The binder covers a patch of a cold-shock protein from Blautia, where aromatic side chains on β-strands lie between a short helical turn and a stretch of loop. Structures and outcomes here are computed rather than measured, so read every effect on binding as a prediction.

Target sequence, possibly one domain of the protein: MKHLKMEKSDYKRGRINKVYGTVKYYNQQKCYGFIGTSDGKEYFFHISGLNKNYGGKPNADDNVEFKVSEPNDKGSVCAYNVKPILTLNMVRKALGKEHLHLKSKKDEYGNRVWLVLDDNNTIQTSDKGMSLEEVWDYVNDYQELLDDSMKYPCGC

Starting design, a 66-residue helical minibinder: QSPYEMLMELAELLSQSDLSEESEEEYYSLYNQVMSILRRGGGSPEDVEEIRRLFRRMFEIIEASQ

Predicted complex (target, then binder):
């Protein structure tokens, strides 16, 4: 193995232009956290490295795109220019417009899943729960359904 | 003013700026150098002076984009 760290040329032309991951942890008091990637690696970030479009503070389970710094003398890297792909803040904002909110639970494999509830805490989706992406699709489909009902008034 | 507070001020200024791709790359190269020093616990007089030099350049990049 030639190197234990990434080649400098991989950063020069933006060859590692986009890395995708999930926020695993964020310390609000110290303004740092970690992003995990599918290969099991974790990347440190500070909130000052968030892209301007992030829209609020990071949450665990946020899906993000980011860049990885060149390693320092001790081989350490950090995530920077962290962009939101699909975040809890985005989903909560969309649901709030429809008077809906989220509750988390664990599925049979221990993974976090989400339930969509109305103001009476009545579950609007499957009891099995949904991923954040599935909730995003649900709220967008919900808005599309409402728009269609206004476009084609029912005969009632 | 701590270096992390200065990073937060720079991030706010950056959000109000429209940098070219080349300037953005230079900004984040400098950002990463500051972060490298801070993450190793840097606080020597040499580290403090280097961080000040890096911050000055980061501000200059933002100002030039106005």
């Amino acid at each position: 193995m030639k190197h234990l760290k990434m080649e400098k040329s991989d950063y020069k032309r933006g060859r590692i232009n986009k890395v995708y991951g999930t926020v695993k942890y964020y310390n609000q008091q110290k303004c740092y956290g970690f992003i995990g990637t599918s290969d099991g690696k974790e990347y440190f970030f500070h909130i000052s490295g968030l892209n301007k479009n992030y829209g609020g503070k990071p949450n665990a389970d946020d899906n993000v795109e980011f860049k990885v710094s060149e390693p320092n003398d001790k081989g350490s890297v950090c995530a920077y220019n962290v962009k939101p792909i699909l975040t809890l803040n985005m989903v909560r904002k969309a649901l709030g417009k429809e008077h809906l909110h989220l509750k988390s639970k664990k599925d049979e494999y221990g993974n976090r899943v989400w339930l969509v509830l109305d103001d009476n805490n009545t579950i609007q989706t499957s009891d099995k729960g949904m991923s954040l992406e599935e909730v995003w699709d649900y709220v967008n489909d919900y808005q599309e359904l409402l728009d269609d009902s206004m476009k084609y008034p029912c005969g009632c | 003013q701590s270096p992390y507070e200065m990073l937060m001020e720079l991030a706010e200024l950056l959000s109000q700026s429209d940098l070219s791709e080349e300037s953005e790359e230079e900004y984040y190269s400098l950002y990463n150098q500051v972060m490298s020093i801070l993450r190793r616990g840097g606080g020597s007089p040499e580290d403090v002076e280097e961080i000040r030099r890096l911050f000055r350049r980061m501000f200059e990049i933002i100002e030039a984009s106005q």

Binder helix 1 meets target His46, Ile47, Ser48 and Lys52, while helix 2 reaches from target Tyr80 across to Phe44 and Asn72. Each candidate is made from the best design so far, called the reference, and compared with it. All edits are in the binder.

Problem: What does p.Tyr28Arg, in helix 2, do to the starting design?

Solution: The candidate ranks far lower. Binder Tyr28 rests against target Tyr80 and Asn81, and with arginine the complex cannot be modelled reliably. A flexible, charged chain may be a poor substitute for that ring.

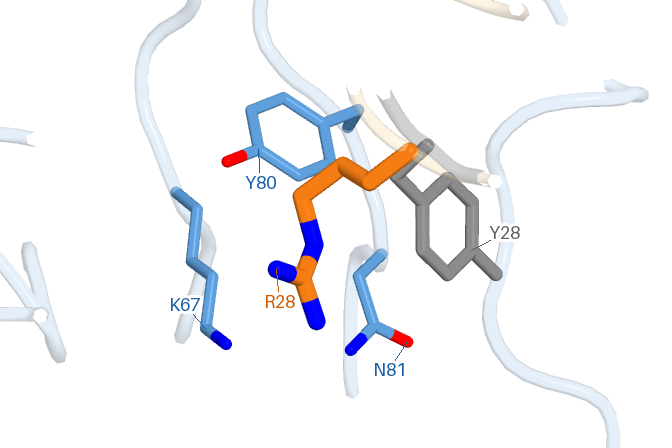
The p.Tyr28Arg variant is overlaid on the reference pose near target Lys67, Tyr80 and Asn81, with the old side chain gray, the new one orange and target residues blue. Each close-up shows one of several predicted models, with close polar atoms joined by dashes; only those that persist from model to model count as bonds in the text.

Problem: How does p.Ser36Arg, farther along helix 2, fare?

Solution: It is expected to be a much weaker binder. Serine hydrogen-bonds to target Asn72, whereas arginine only leans against it. The longer chain probably cannot place its polar tip as usefully.

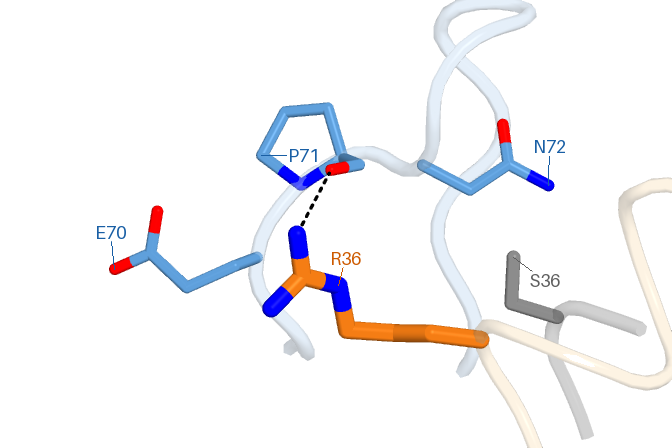
The edit p.Ser36Arg is shown beside target Glu70, Pro71 and Asn72.

Problem: What follows from pairing p.Leu7Ala with p.Ala11Asp in helix 1?

Solution: The pair underperforms badly in silico. Binder Leu7 grazes target Ser48 and Ala11 sits against it, but the candidate has no dependable pose. Lost hydrophobic bulk or a buried charge could be responsible.

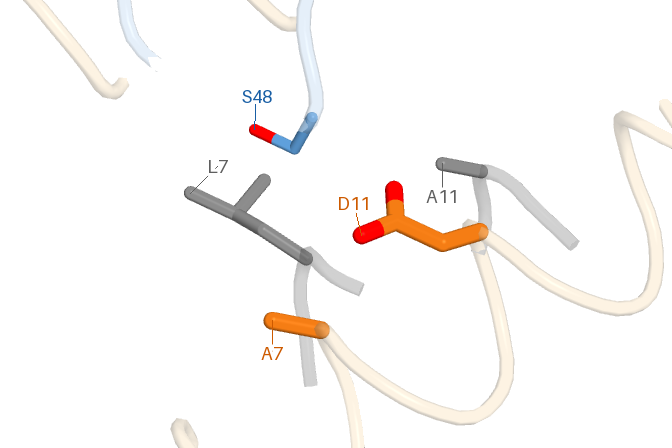
The variant with p.Leu7Ala and p.Ala11Asp is overlaid on the reference pose at target Ser48.

Problem: Does p.Asn32Asp, in helix 2, matter?

Solution: It is predicted to be very harmful. Both side chains contact target Ser69 and Tyr80, and the candidate even gains hydrogen bonds elsewhere, so the contacts do not explain the drop. Aspartate's charge, or its inability to donate a hydrogen bond, may be the cost.

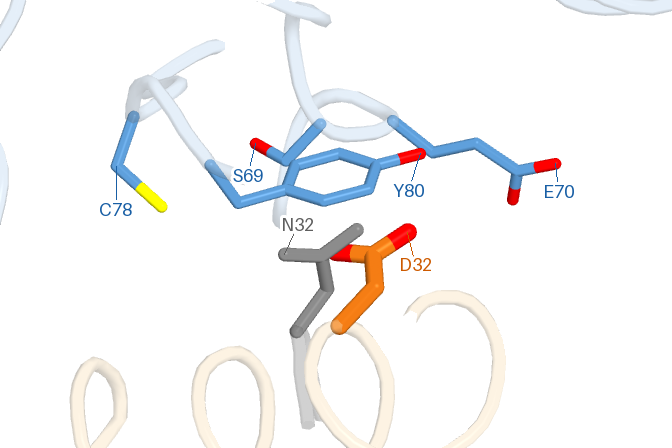
The edit p.Asn32Asp appears with target Ser69, Glu70, Cys78 and Tyr80.

Problem: How do p.Met8Ala and p.Tyr28Phe perform together?

Solution: The candidate is far inferior by the score, and its placement is uncertain. Alanine removes most of the side chain that covers target Ile47 and Ser48, while phenylalanine drops the hydroxyl from the ring beside Tyr80 and Asn81. Either loss might matter.

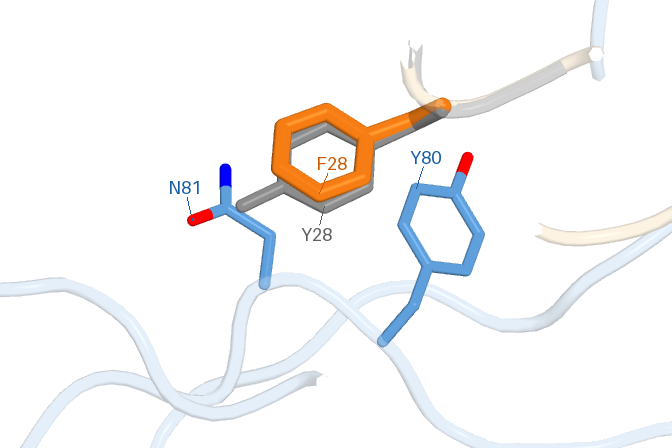
The edit p.Tyr28Phe is overlaid on the reference pose near target Tyr80 and Asn81.

Problem: What about p.Met8Phe, in helix 1?

Solution: This candidate ranks lower. Methionine touches target Ile47 and Ser48, whereas phenylalanine touches His46 and Ile47. The binder shifts, gaining a salt bridge from its Glu24 to target Lys67 but losing Tyr31's packing against Gly49 and Tyr80. A rigid ring seems to fit less well than pliable methionine.

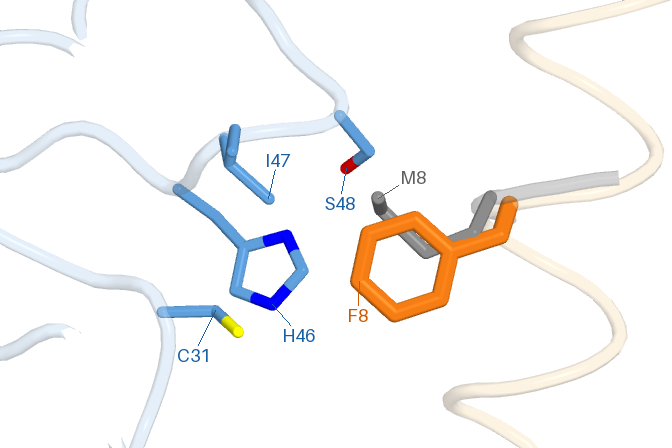
The edit p.Met8Phe is drawn among target Cys31, His46, Ile47 and Ser48.

Problem: What comes of p.Glu24Asp with p.Tyr28Leu, both in helix 2?

Solution: A much weaker binder is expected. In the reference, Glu24 only brushes target Asn81 and Tyr28 lies against Tyr80 and Asn81. The candidate finds no reliable pose. Losing the ring is a plausible cause, though the shorter acid may contribute.

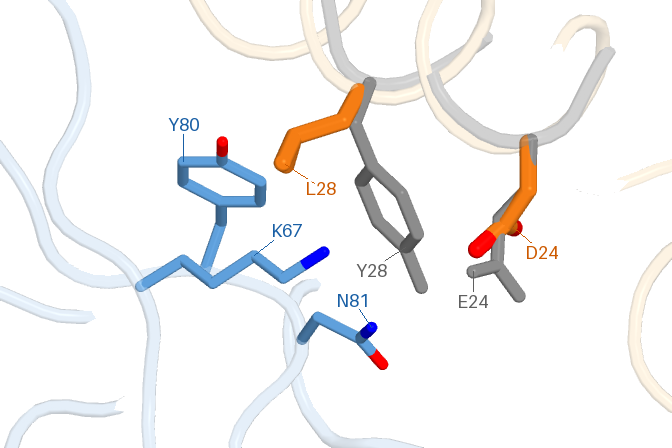
The variant with p.Glu24Asp and p.Tyr28Leu is overlaid on the reference pose near target Lys67, Tyr80 and Asn81.

Problem: How does helix 2 respond to p.Asn32His plus p.Ser36Glu?

Solution: The candidate ranks far lower. Asn32 contacts target Ser69 and Tyr80, and Ser36 bonds to Asn72, but their replacements cannot be placed with confidence. Added bulk, or an acid near target Glu70, might disturb the fit.

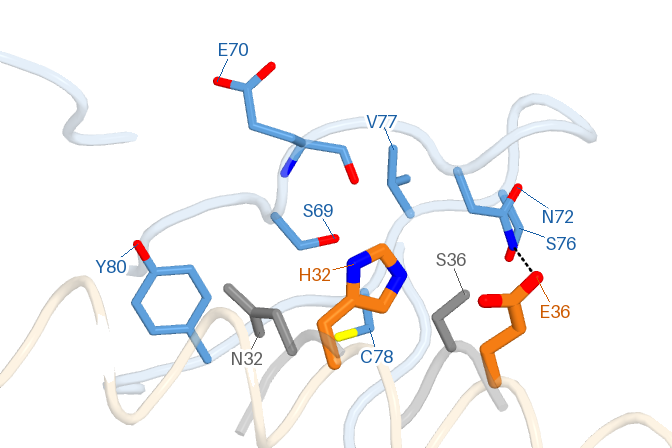
The edits p.Asn32His and p.Ser36Glu are shown with target Ser69, Glu70, Asn72 and Tyr80.

Problem: What is the effect of p.Ser36His?

Solution: It outperforms the reference in silico and is carried forward. Where serine bonds to target Asn72, histidine packs against that residue and hydrogen-bonds to Ser69 and the backbone of Glu70. Its compact ring, able to donate and accept hydrogen bonds, appears to suit this loop better than serine or arginine.

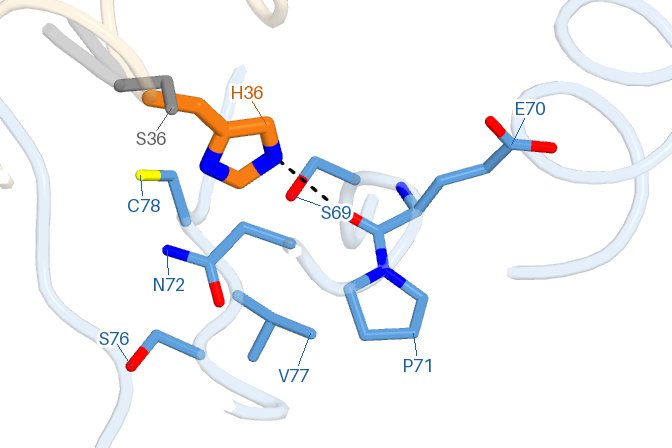
The edit p.Ser36His is seen with target Ser69, Glu70, Pro71 and Asn72.

Problem: What happens with p.Tyr4Ser in helix 1 and p.Phe55Gln in helix 3?

Solution: The candidate ranks higher and becomes the reference. Tyr4 packs against target His46, whereas Ser4 hydrogen-bonds to it. Position 55 makes no lasting target contact before or after.

The binder resettles: its Leu7 reaches target His46, Tyr31 trades packing on Ser48 for Cys78, and Asn32 bonds to Ser69. Binder Tyr28 leaves target Asn81, and His36 now lies by Lys74 and Ser76. The smaller serine may allow this fit, but neither edit is tested alone.

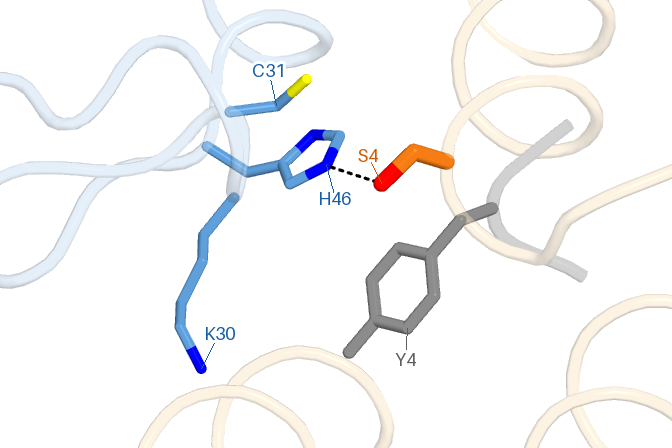
The edit p.Tyr4Ser is shown near target Lys30, Cys31 and His46.

Problem: Where do p.Tyr28Trp and p.His36Leu leave the design?

Solution: It is far inferior by the score. Tryptophan extends contact from target Tyr80 to Gly49 and Asn81. Leucine touches Asn72, Ser76 and Val77 but cannot keep histidine's hydrogen bond to Ser76. The pose moves, and binder Ser4 and Leu7 lose target His46. Extra bulk or lost polarity could be the cause.

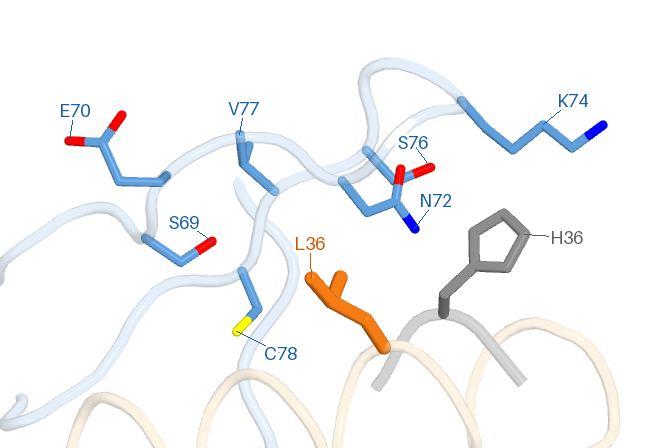
The edit p.His36Leu appears with target Asn72, Lys74, Ser76 and Val77.

Problem: How does p.Ala11Leu, in helix 1, compare?

Solution: It is predicted to be strongly harmful. Leucine touches target Ser48 as alanine does, but binder Asn32 loses its bond to the Cys78 backbone and His36 its packing on Ser76. The larger side chain may wedge the surfaces apart, which would also fit the earlier pair containing Asp11.

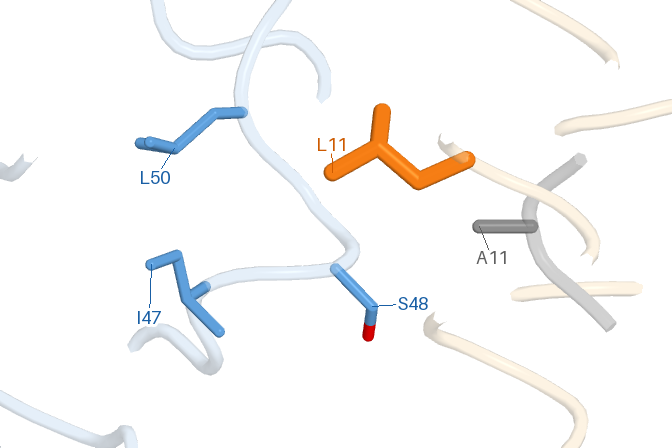
The edit p.Ala11Leu is drawn beside target Ile47, Ser48 and Leu50.

Problem: What results from p.Tyr31Arg with p.Arg39Met, in helix 2?

Solution: The pair underperforms by a wide margin in silico. Arg31 keeps tyrosine's hydrogen bond to target Ser48, but loses the bond to the Gly49 backbone and the contact with Cys78. Arg39 lies on target Phe34 and Phe44, whereas methionine merely skims Ser76 and Val77. The binder shifts, and the two edits' effects cannot be separated.

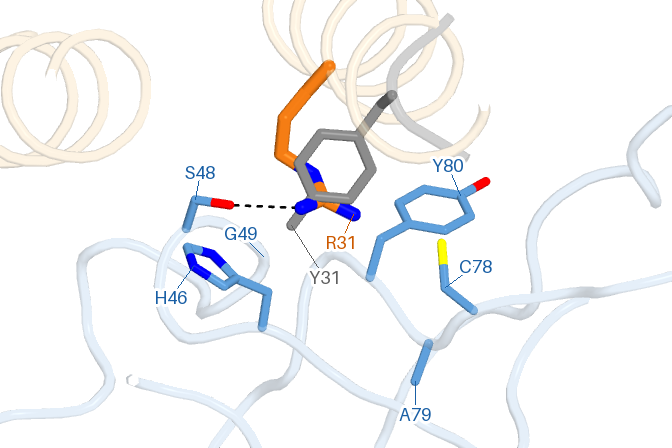
The edit p.Tyr31Arg is shown with target Ser48, Gly49, Cys78 and Tyr80.

Problem: What does p.Arg39Ala do on its own?

Solution: The candidate is expected to be a far weaker binder. Alanine makes no stable contact in place of arginine's with target Phe34 and Phe44. The pose changes, and binder His36 loses target Lys74 and its bond to Ser76. Arginine probably supplies both reach and a cation–π attraction to the rings.

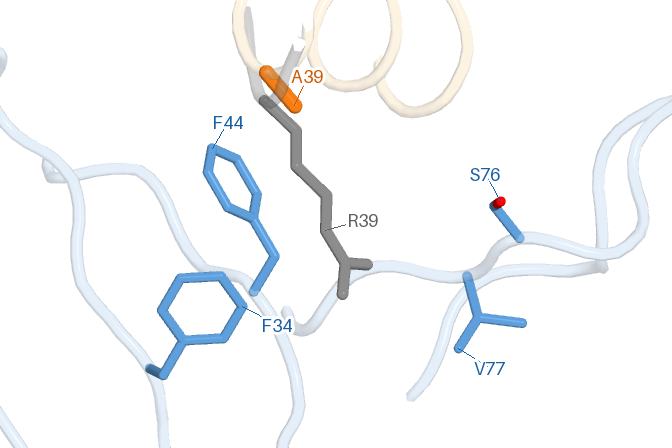
The edit p.Arg39Ala is seen with target Phe34, Phe44, Ser76 and Val77.

Problem: And p.Arg39Asn?

Solution: It ranks much lower. Asparagine scarcely reaches target Phe44, and the displaced binder loses the contacts of its Ser4 and Leu7 with target His46. Polarity alone seems insufficient: alanine, asparagine and methionine all lack arginine's flat, charged tip.

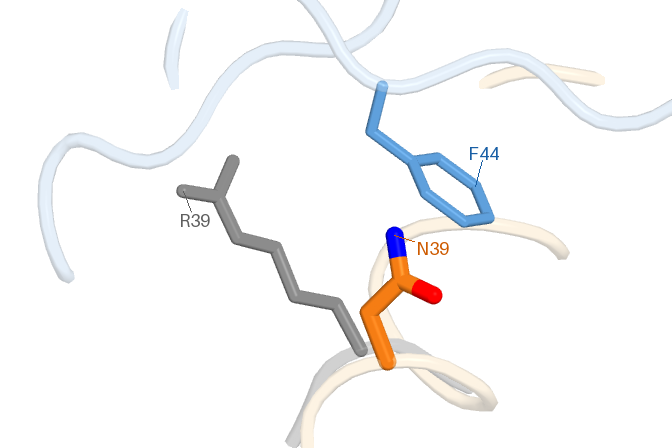
The edit p.Arg39Asn is shown at target Phe44, with the old binder overlaid on the new pose.

Problem: What is the effect of p.Ser4Asp, in helix 1?

Solution: The candidate is inferior by the score. Serine's hydrogen bond to target His46 disappears, and aspartate finds no steady partner. As the binder moves, its Leu7 also leaves His46 and Asn32 loses its bond to Ser69. A small, neutral hydroxyl appears to fit better than a carboxylate.

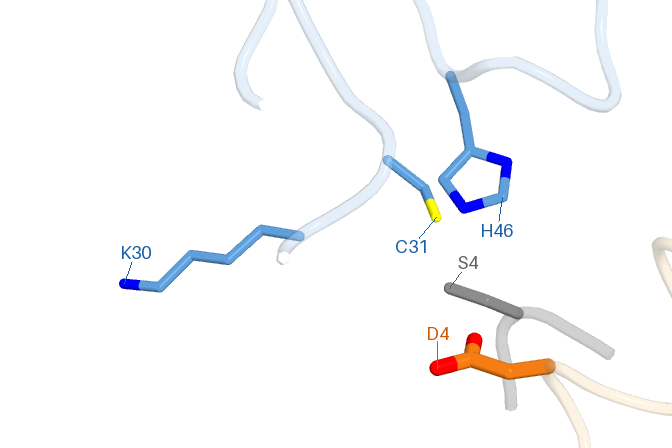
The edit p.Ser4Asp is drawn near target Lys30, Cys31 and His46.

The best design overall carries p.Ser36His, p.Tyr4Ser and p.Phe55Gln. It ranks far higher than the start, and its interface is modelled with confidence.

Final design: QSPSEMLMELAELLSQSDLSEESEEEYYSLYNQVMHILRRGGGSPEDVEEIRRLQRRMFEIIEASQ

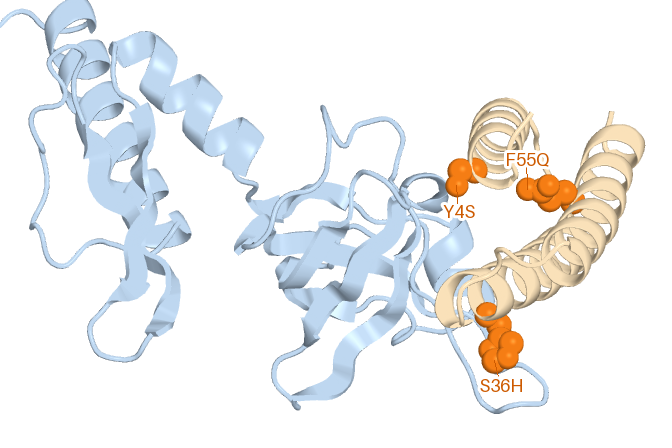
The whole final complex is shown with the target pale blue, the binder pale orange and the side chains that differ from the start as orange spheres.

In helix 1, the predictions favor a small hydroxyl at position 4 and Leu7 beside target His46, flexible Met8 against Ile47 and Ser48, and tiny Ala11 at Ser48.

In helix 2, they favor Tyr28 against target Tyr80, and Tyr31 bonding to Ser48 and Gly49, though Tyr31 and Leu7 are only ever edited in pairs. Neutral Asn32 and His36 supply hydrogen bonds to the target loops around Ser69 and Ser76. Binder Met35, never varied, covers target Phe44, His46 and Cys78, and Arg39 lies over Phe34 and Phe44.

The predictions argue against acids at binder positions 4 and 32, a rigid ring at 8, bulk at 11, arginine at 28 or 36, and shorter, uncharged side chains at 39.